Researcher: What surface does this minibinder cover on its target, a NifU family protein from a Cloacimonadota bacterium? The binder has 71 residues.

Target sequence: MSISVYSEITPNPSTLKFVIDKTIVDEPLDVATIEDAKEKSPLAVELFAITDVSGVYLGKNFVTVAKNGGNQWAEYEDTIITCIKDFLSENKNAVKKGYTGAVSTEYTEVEKKIIKVIEEEIRPAVAMDGGDIIFKAYEDGIVYLQMLGACAGCPSSTATLKMGVEMRLKEVVPEIEEVVQV

Starting binder: GAEAEARRKRIAYLQEMYLHASAFLRFLNRFFGLIKMPSDENRAKYYMFRDKILAKQQSLVDQIEETIRNQ

Backbone model:
Amino acid sequence: MSISVYSEITPNPSTLKFVIDKTIVDEPLDVATIEDAKEKSPLAVELFAITDVSGVYLGKNFVTVAKNGGNQWAEYEDTIITCIKDFLSENKNAVKKGYTGAVSTEYTEVEKKIIKVIEEEIRPAVAMDGGDIIFKAYEDGIVYLQMLGACAGCPSSTATLKMGVEMRLKEVVPEIEEVVQV
Amino acid sequence: GAEAEARRKRIAYLQEMYLHASAFLRFLNRFFGLIKMPSDENRAKYYMFRDKILAKQQSLVDQIEETIRNQ
């Protein structure tokens, strides 16, 4: 079976999104280090072996790779694409068997509204750019979010995303004072 | 020569940065489009970010043109 993988430019020059024509994970997974990769994702282990790779984000049908070197993405693209294609063509699981991050939590009605907007509007829009946002907490008018993939590590992208998310959430929950990243 | 190769690499780098700025502009527009009732303050912030991105793109174009002229 042939796997299609192609790259897409992100708003973050330190990241590139690799789009895949199949679902590779049930739930998105951030892999920040090689130590994380060894615990969570055999695919990420192989990606971290590539020069200058400093982060891996696994979306449902894409992988966003972060680099910490100054070389252009053109120097890495084919190697990364081949790595992903070869890994998936062997019918390997991108996420280590038995890993689960699911946690059942009861949310207040305000938190449910916040989570609904994040899940239905924000996350789909962010995924188009190779990023993700995770709701962490809501306390005293402050929404705490974790920004992942293309959304992480770039101050300009983070500031713009924070602004847009904050504005949209305040439309639904006017008592929100601020959105902060963690 | 070494100078010609360095020039080609610089142009390619500037072009890559332009593409990332273009992706950032689409990102900004997508997120601002989620706001159903933007305030005057929201609009001002949007235009501030947009103008910064556009200025960056123009600076990259100017640098590409300068690099080409200096051969």

Modeller: Its first helix runs from the target's loops around Ile9 to Pro13 and Gln72 to a helical patch that includes Val126, Asp129, Thr160 and Leu161. A binder loop then passes the target's Glu171, and the second helix covers its Met163 and Met167. All the structures and binding effects here are predicted, not measured.

Researcher: One variant combines Ala12 to Tyr, His20 to Tyr, Asn42 to Tyr and Phe49 to Tyr. On the target, Ala12's backbone hydrogen-bonds to Gln72, His20 touches Ile9 and Pro13 and bonds to the Thr10 backbone, Asn42 meets Met167, and Phe49 meets Met163. Does this improve or worsen binding?

Modeller: It worsens predicted binding greatly, leaving no reliable docked arrangement. The tyrosines may crowd the interface, but none can be blamed individually. The starting design remains the parent, the best so far, on which the next variant is built.

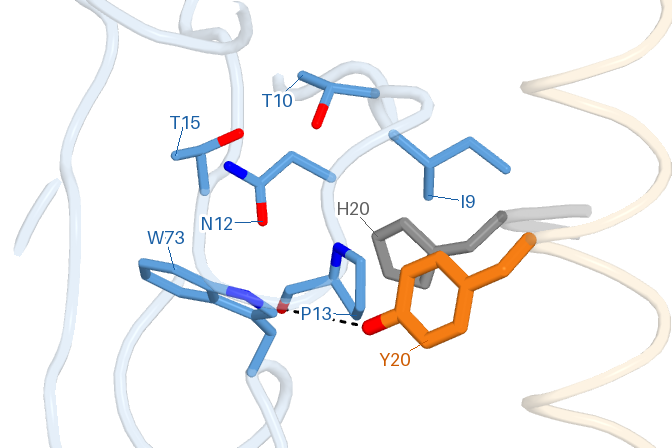
His20 to Tyr near the target's Ile9, Thr10 and Pro13, with the old side chain gray, the new one orange and target residues blue. Each close-up shows one of several predicted models, with close polar atoms joined by dashes; the description keeps to bonds found in a majority of the models.

Researcher: The binder's loop residue Ile35 lies against the target's Met167 and Glu171. Is the Ile35 to His variant going to bind worse?

Modeller: Yes, it is predicted to. Histidine keeps those neighbours and hydrogen-bonds to Glu171, but the binder's Lys36 and Met37 lose their backbone bonds to that glutamate. The new bond probably fails to repay the disturbance to the loop, so Ile35 stays.

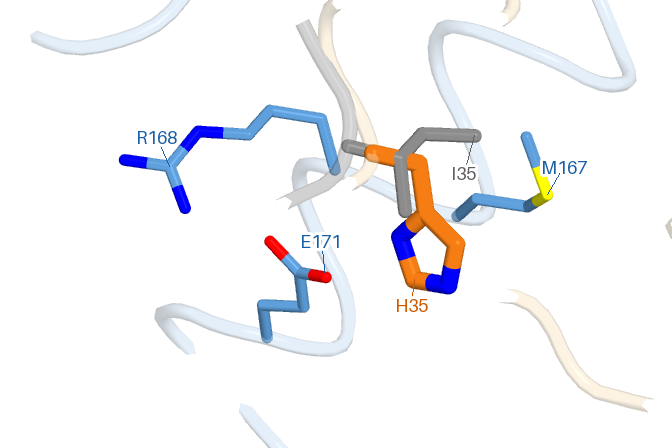
Ile35 to His beside the target's Met167, Arg168 and Glu171.

Researcher: Phe24, in the first helix, touches the target's Pro11, Ser156, Ser157 and Thr160. Explain what Phe24 to Tyr does to binding.

Modeller: It leaves predicted binding essentially unchanged, and the parent stands. Tyrosine keeps the packing and adds hydrogen bonds to Thr160 and the Ser156 backbone. Those may merely replace bonds the same groups would make with water.

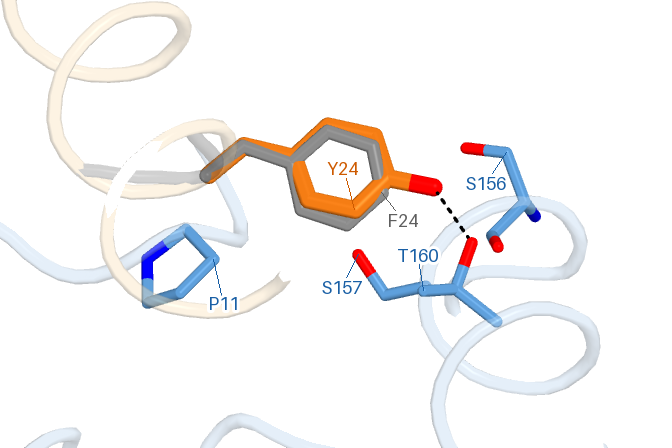
Phe24 to Tyr among the target's Pro11, Ser156, Ser157 and Thr160.

Researcher: I'd welcome your opinion on whether Phe24 to Val, removing the ring from those same neighbours, pushes affinity up or down.

Modeller: Neither direction, it seems from the prediction. Valine reaches only the target's Pro11, and the binder's Glu16 loses hold of the target's Gln72 and Trp73. The contacts don't explain why that costs so little, but the ring appears dispensable. Phe24 is retained for now.

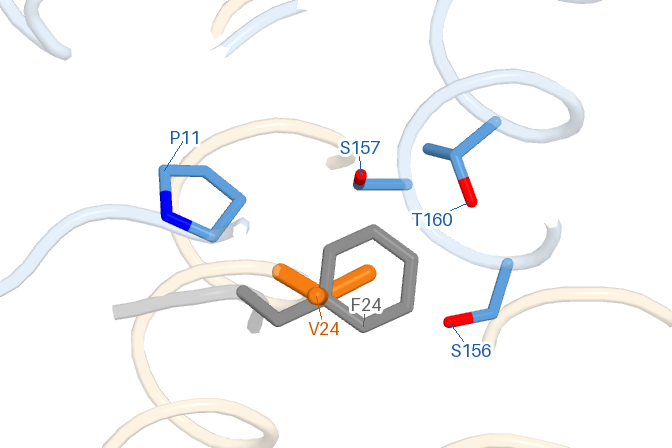
Phe24 to Val with the target's Pro11, Ser156, Ser157 and Thr160.

Researcher: Take Glu16 to Pro, Phe27 to Leu, Phe31 to Glu and Lys45 to Glu together. On the target, Glu16 engages Gln72 and Trp73, while Phe27 touches Pro11, Asp129, Thr160 and Leu161. Phe31 meets Ile122, Ala125, Val126 and Leu161, and Lys45 meets Met163 and Met167. Does binding improve or worsen?

Modeller: It worsens severely in the model, with no trustworthy placement, so the set is dropped. Proline can break a helix, and glutamate is costly to bury against nonpolar residues. Either could contribute, but the effects can't be separated.

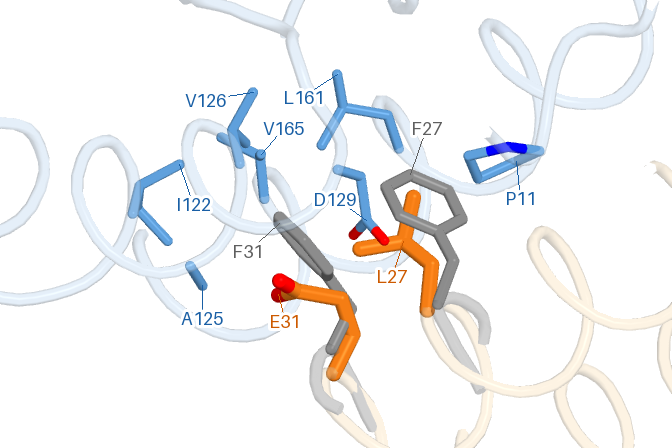
Phe31 to Glu and Phe27 to Leu, laid onto the parent's pose, near the target's Pro11, Val126 and Leu161.

Researcher: In the binder's loop, Met37 bonds through its backbone to the target's Glu171. Will the Met37 to Lys variant bind worse?

Modeller: No, about equally, by prediction. The bond persists, and the binder's Leu34 gains contact with the target's Arg168. A backbone bond can survive a side-chain swap, which probably explains the tolerance. The parent is unchanged.

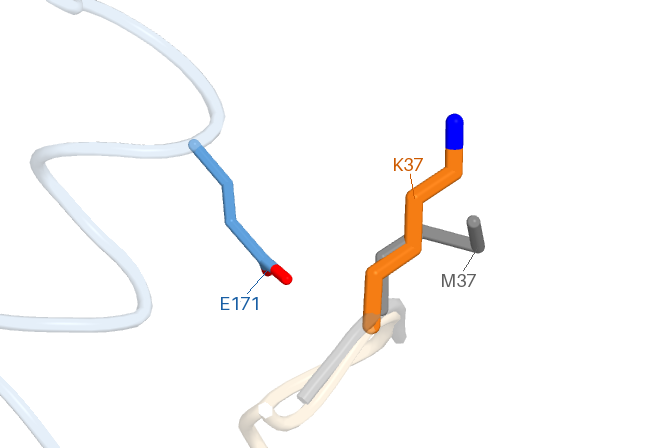
Met37 to Lys beside the target's Glu171.

Researcher: The binder's Lys36 also bonds through its backbone to the target's Glu171, and lies against the similarly charged Arg168. What does Lys36 to His do?

Modeller: Computed binding stays about level, so lysine remains. Histidine keeps the backbone bond and loses both the repulsion and the packing with Arg168. Those losses may cancel, or both may be minor.

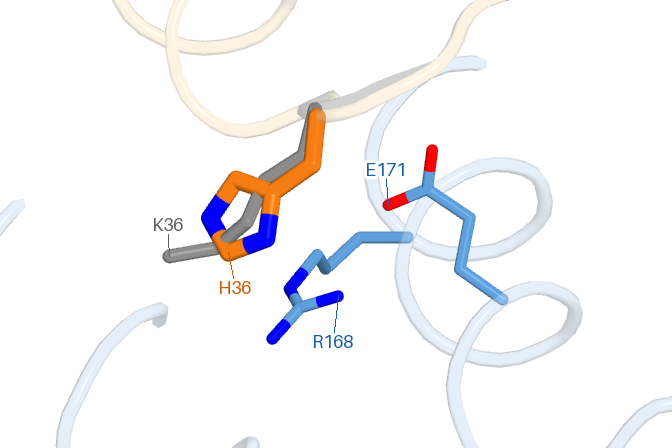
Lys36 to His near the target's Arg168 and Glu171.

Researcher: Now consider Leu19 to Gln, Phe27 to Tyr, Phe31 to Gly and Met37 to Ala. On the target, Leu19 touches Ile9, the two rings flank Leu161, and Met37's backbone holds Glu171. Does affinity go up or down?

Modeller: Far down, in the prediction, and the binder finds no convincing position. Glycine removes a side chain and tends to destabilize helices, which might contribute, though no substitution is isolated here. None is carried forward.

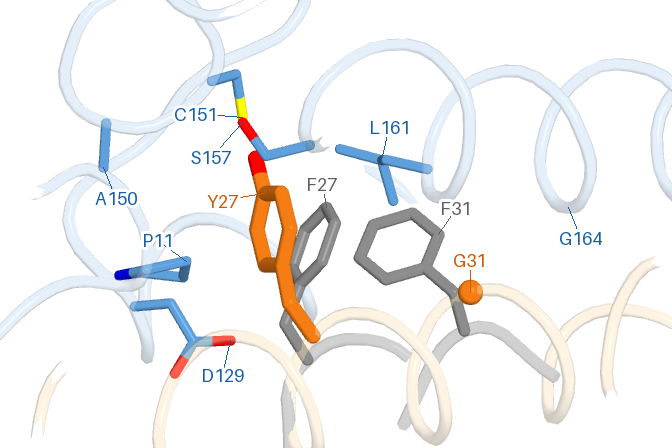
Phe27 to Tyr and Phe31 to Gly with the target's Pro11, Asp129, Ser157 and Leu161.

Researcher: His20 sits against the target's Ile9 and Pro13 and hydrogen-bonds to its Thr10 backbone. Does His20 to Leu alone improve or worsen binding?

Modeller: It worsens modelled binding drastically, leaving no dependable complex. Leucine's side chain cannot hydrogen-bond, so I infer that histidine's shape and polar ring anchor this end of the helix. The earlier variant containing Tyr20 is consistent with that, despite its other changes. His20 stays.

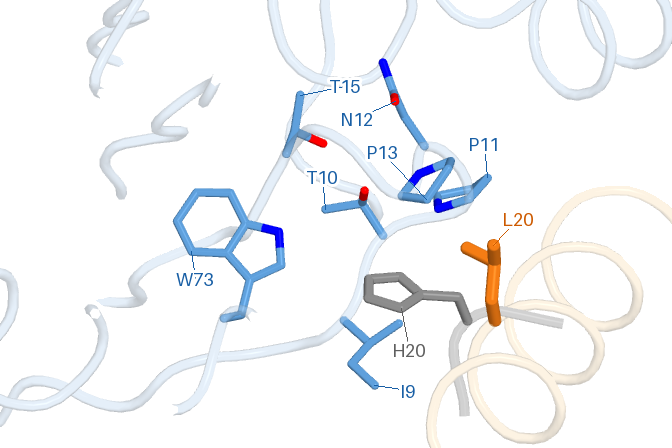
His20 to Leu beside the target's Ile9, Thr10, Pro11 and Pro13.

Researcher: Ala12, in the first helix, bonds through its backbone to the target's Gln72. Is the Ala12 to Pro variant going to bind worse?

Modeller: No, it is expected to bind about equally. The backbone bond survives. Proline usually strains a helix, and the contacts don't show why it is tolerated here. The parent keeps alanine.

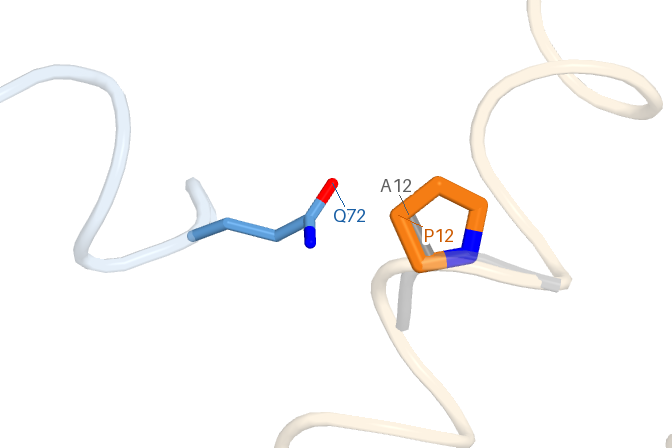
Ala12 to Pro next to the target's Gln72.

Researcher: Phe31, late in the first helix, rests on the target's Ile122, Ala125, Val126 and Leu161. Explain what Phe31 to Asn does.

Modeller: It enhances predicted binding, and this variant becomes the parent. Asparagine touches only Leu161, but the binder's Leu34, Ile35 and Lys36 gain packing on the target's Ile122, Gly164 and Glu171, respectively. Meanwhile, its Phe24 leaves the target's Thr160 and its Lys45 leaves Met167. Perhaps the rigid ring keeps neighbouring residues from settling. The variants containing Glu31 or Gly31 change too much else to test that idea.

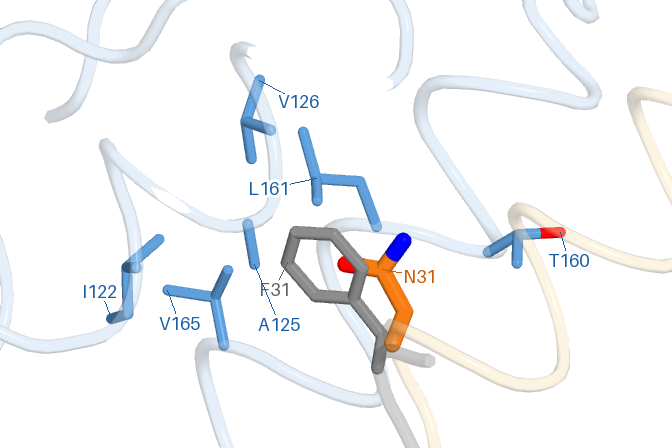
Phe31 to Asn among the target's Ile122, Ala125, Val126 and Leu161.

Researcher: With Asn31 touching only the target's Leu161, does Asn31 to Met push affinity up or down?

Modeller: Up, according to the model, giving a new parent. Methionine reaches the target's Val126, Thr160 and Leu161, and the binder's Leu34 gains the target's Gly164. A flexible, nonpolar chain plausibly fills this greasy patch better than asparagine, without phenylalanine's rigid bulk.

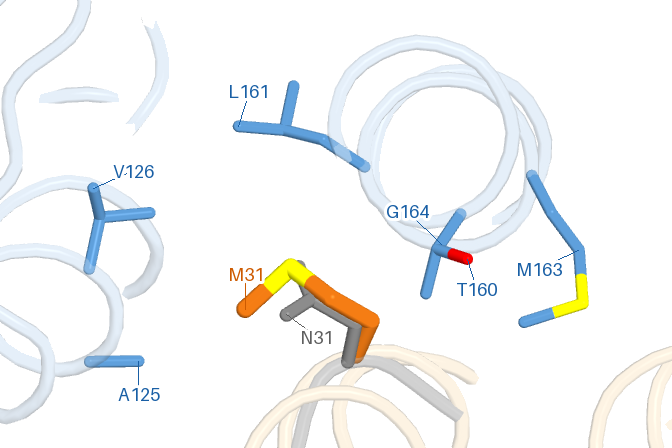
Asn31 to Met near the target's Val126, Thr160, Leu161 and Gly164.

Researcher: Next door, Phe32 now leans on the target's Met163. Does Phe32 to Met improve or worsen binding?

Modeller: Neither; the prediction looks neutral. Methionine only grazes Met163, suggesting that this contact contributes little. Phe32 is kept.

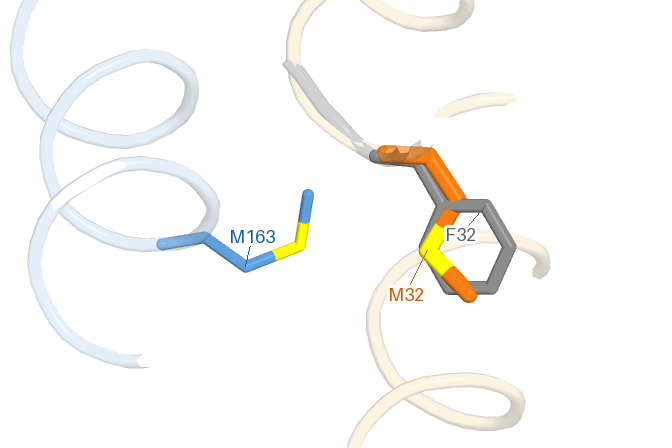
Phe32 to Met beside the target's Met163.

Researcher: Arg30, in the first helix, touches the target's Ala125 and Met128 and forms a salt bridge with its Asp129. Will the Arg30 to Trp variant bind worse?

Modeller: Yes, much worse, as computed. Tryptophan lies against the target's Ile122, Ala125 and Val126, and the binder's Met31 and Lys45 gain packing. But the salt bridge disappears, the binder's Phe27 loses the target's Asp129 and Ser157, and its Ala23 loses Ile9. Extra nonpolar contact apparently cannot replace the charge pair and the alignment it supports. Arg30 stays.

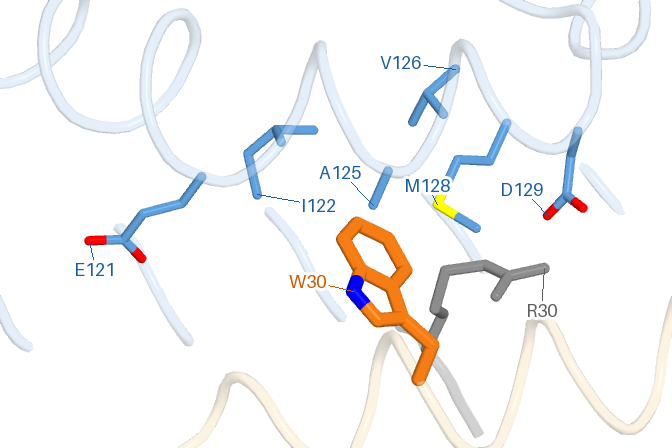
Arg30 to Trp near the target's Ile122, Ala125, Val126 and Asp129.

Researcher: Lys36 now touches the target's Arg168 and Glu171, still with its backbone bond to the glutamate. What does Lys36 to Arg do?

Modeller: It leaves predicted binding much the same, so the parent stands. Arginine keeps the backbone bond and forms a salt bridge with the target's Glu121, but sits near the positive Arg168. Since histidine is also neutral here, the backbone probably matters more than the side chain.

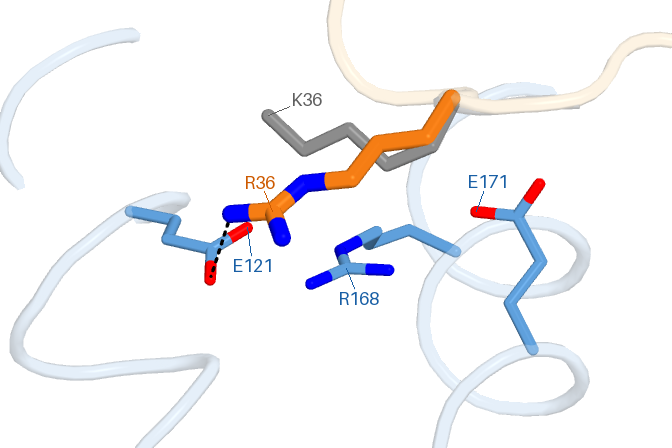
Lys36 to Arg with the target's Glu121, Arg168 and Glu171.

Researcher: Consider Phe24 to Gln, Phe27 to Gln, Lys45 to Tyr and Phe49 to Leu. On the target, Phe24 currently touches Pro11, Ser156 and Ser157, and Phe27 touches Pro11, Asp129, Ser157, Thr160 and Leu161. Lys45 meets Met163, and Phe49 meets Ala159 and Met163. Does affinity go up or down?

Modeller: Up, in the prediction, and all four enter the parent. Gln24 hydrogen-bonds to the target's Pro11 backbone, and Gln27 to its Asp129 and Ser157. Tyr45 spans the target's Met163 and Met167, while Leu49 keeps the old ring's partners. The binder's Leu34 trades the target's Gly164 for Ala125. Amides plausibly suit the polar stretch and tyrosine the methionines, but the credit belongs to the set.

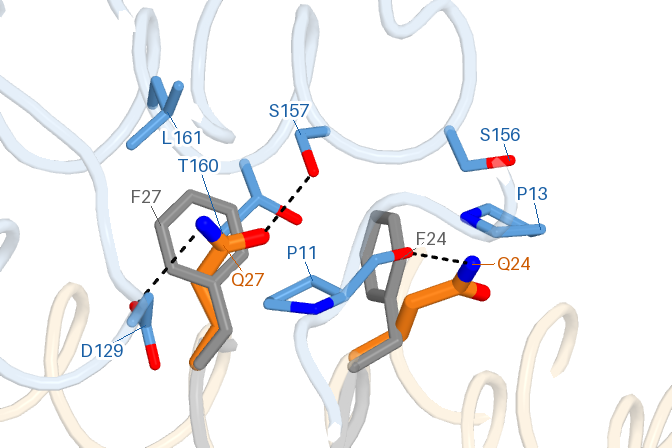
Phe27 to Gln and Phe24 to Gln near the target's Pro11, Asp129, Ser157 and Thr160.

Researcher: Ala23, in the first helix, touches the target's Thr10 and Pro11. Does Ala23 to Leu improve or worsen binding?

Modeller: Neither, by prediction, so alanine stays. Leucine also reaches the target's Ile9, and the binder's Arg26 forms a salt bridge with the target's Asp129. However, the binder's Gln27 loses packing on that aspartate, and contacts around its Met31 and Leu34 shift. Gains and losses probably balance.

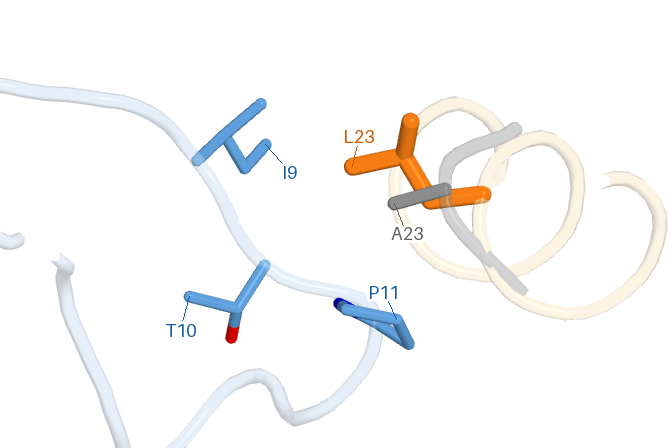
Ala23 to Leu beside the target's Ile9, Thr10 and Pro11.

Researcher: Which design comes out best overall?

Modeller: The one carrying Gln24, Gln27, Met31, Tyr45 and Leu49. It is predicted to bind far better than the start, and its interface is modelled with confidence.

Final binder: GAEAEARRKRIAYLQEMYLHASAQLRQLNRMFGLIKMPSDENRAYYYMLRDKILAKQQSLVDQIEETIRNQ

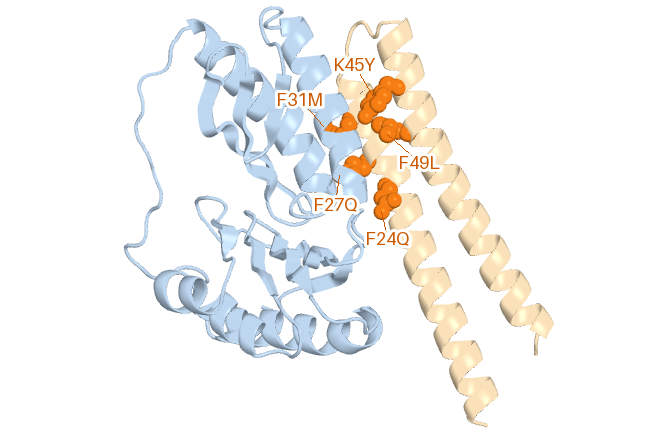
The whole final complex, with the target pale blue, the binder pale orange and side chains that differ from the start as orange spheres.

Researcher: So what does this target want from a binder?

Modeller: The predictions favor two polar anchors: the binder's His20 at the target's Thr10 backbone, and its Arg30 against the target's Asp129. At binder position 31 they favor flexible, nonpolar methionine over the target's Val126 and Leu161. As a group, they favor glutamines at binder positions 24 and 27 for hydrogen bonding, with Tyr45 and Leu49 covering the target's methionines.

They also favor keeping Ile35 and a binder loop whose backbone holds the target's Glu171. Binder positions 12, 23, 32, 36 and 37 tolerate the single substitutions tried, with no predicted gain. The things to avoid are trading either anchor for a nonpolar side chain, disturbing that loop for a new hydrogen bond, and assuming that more contact means a better design.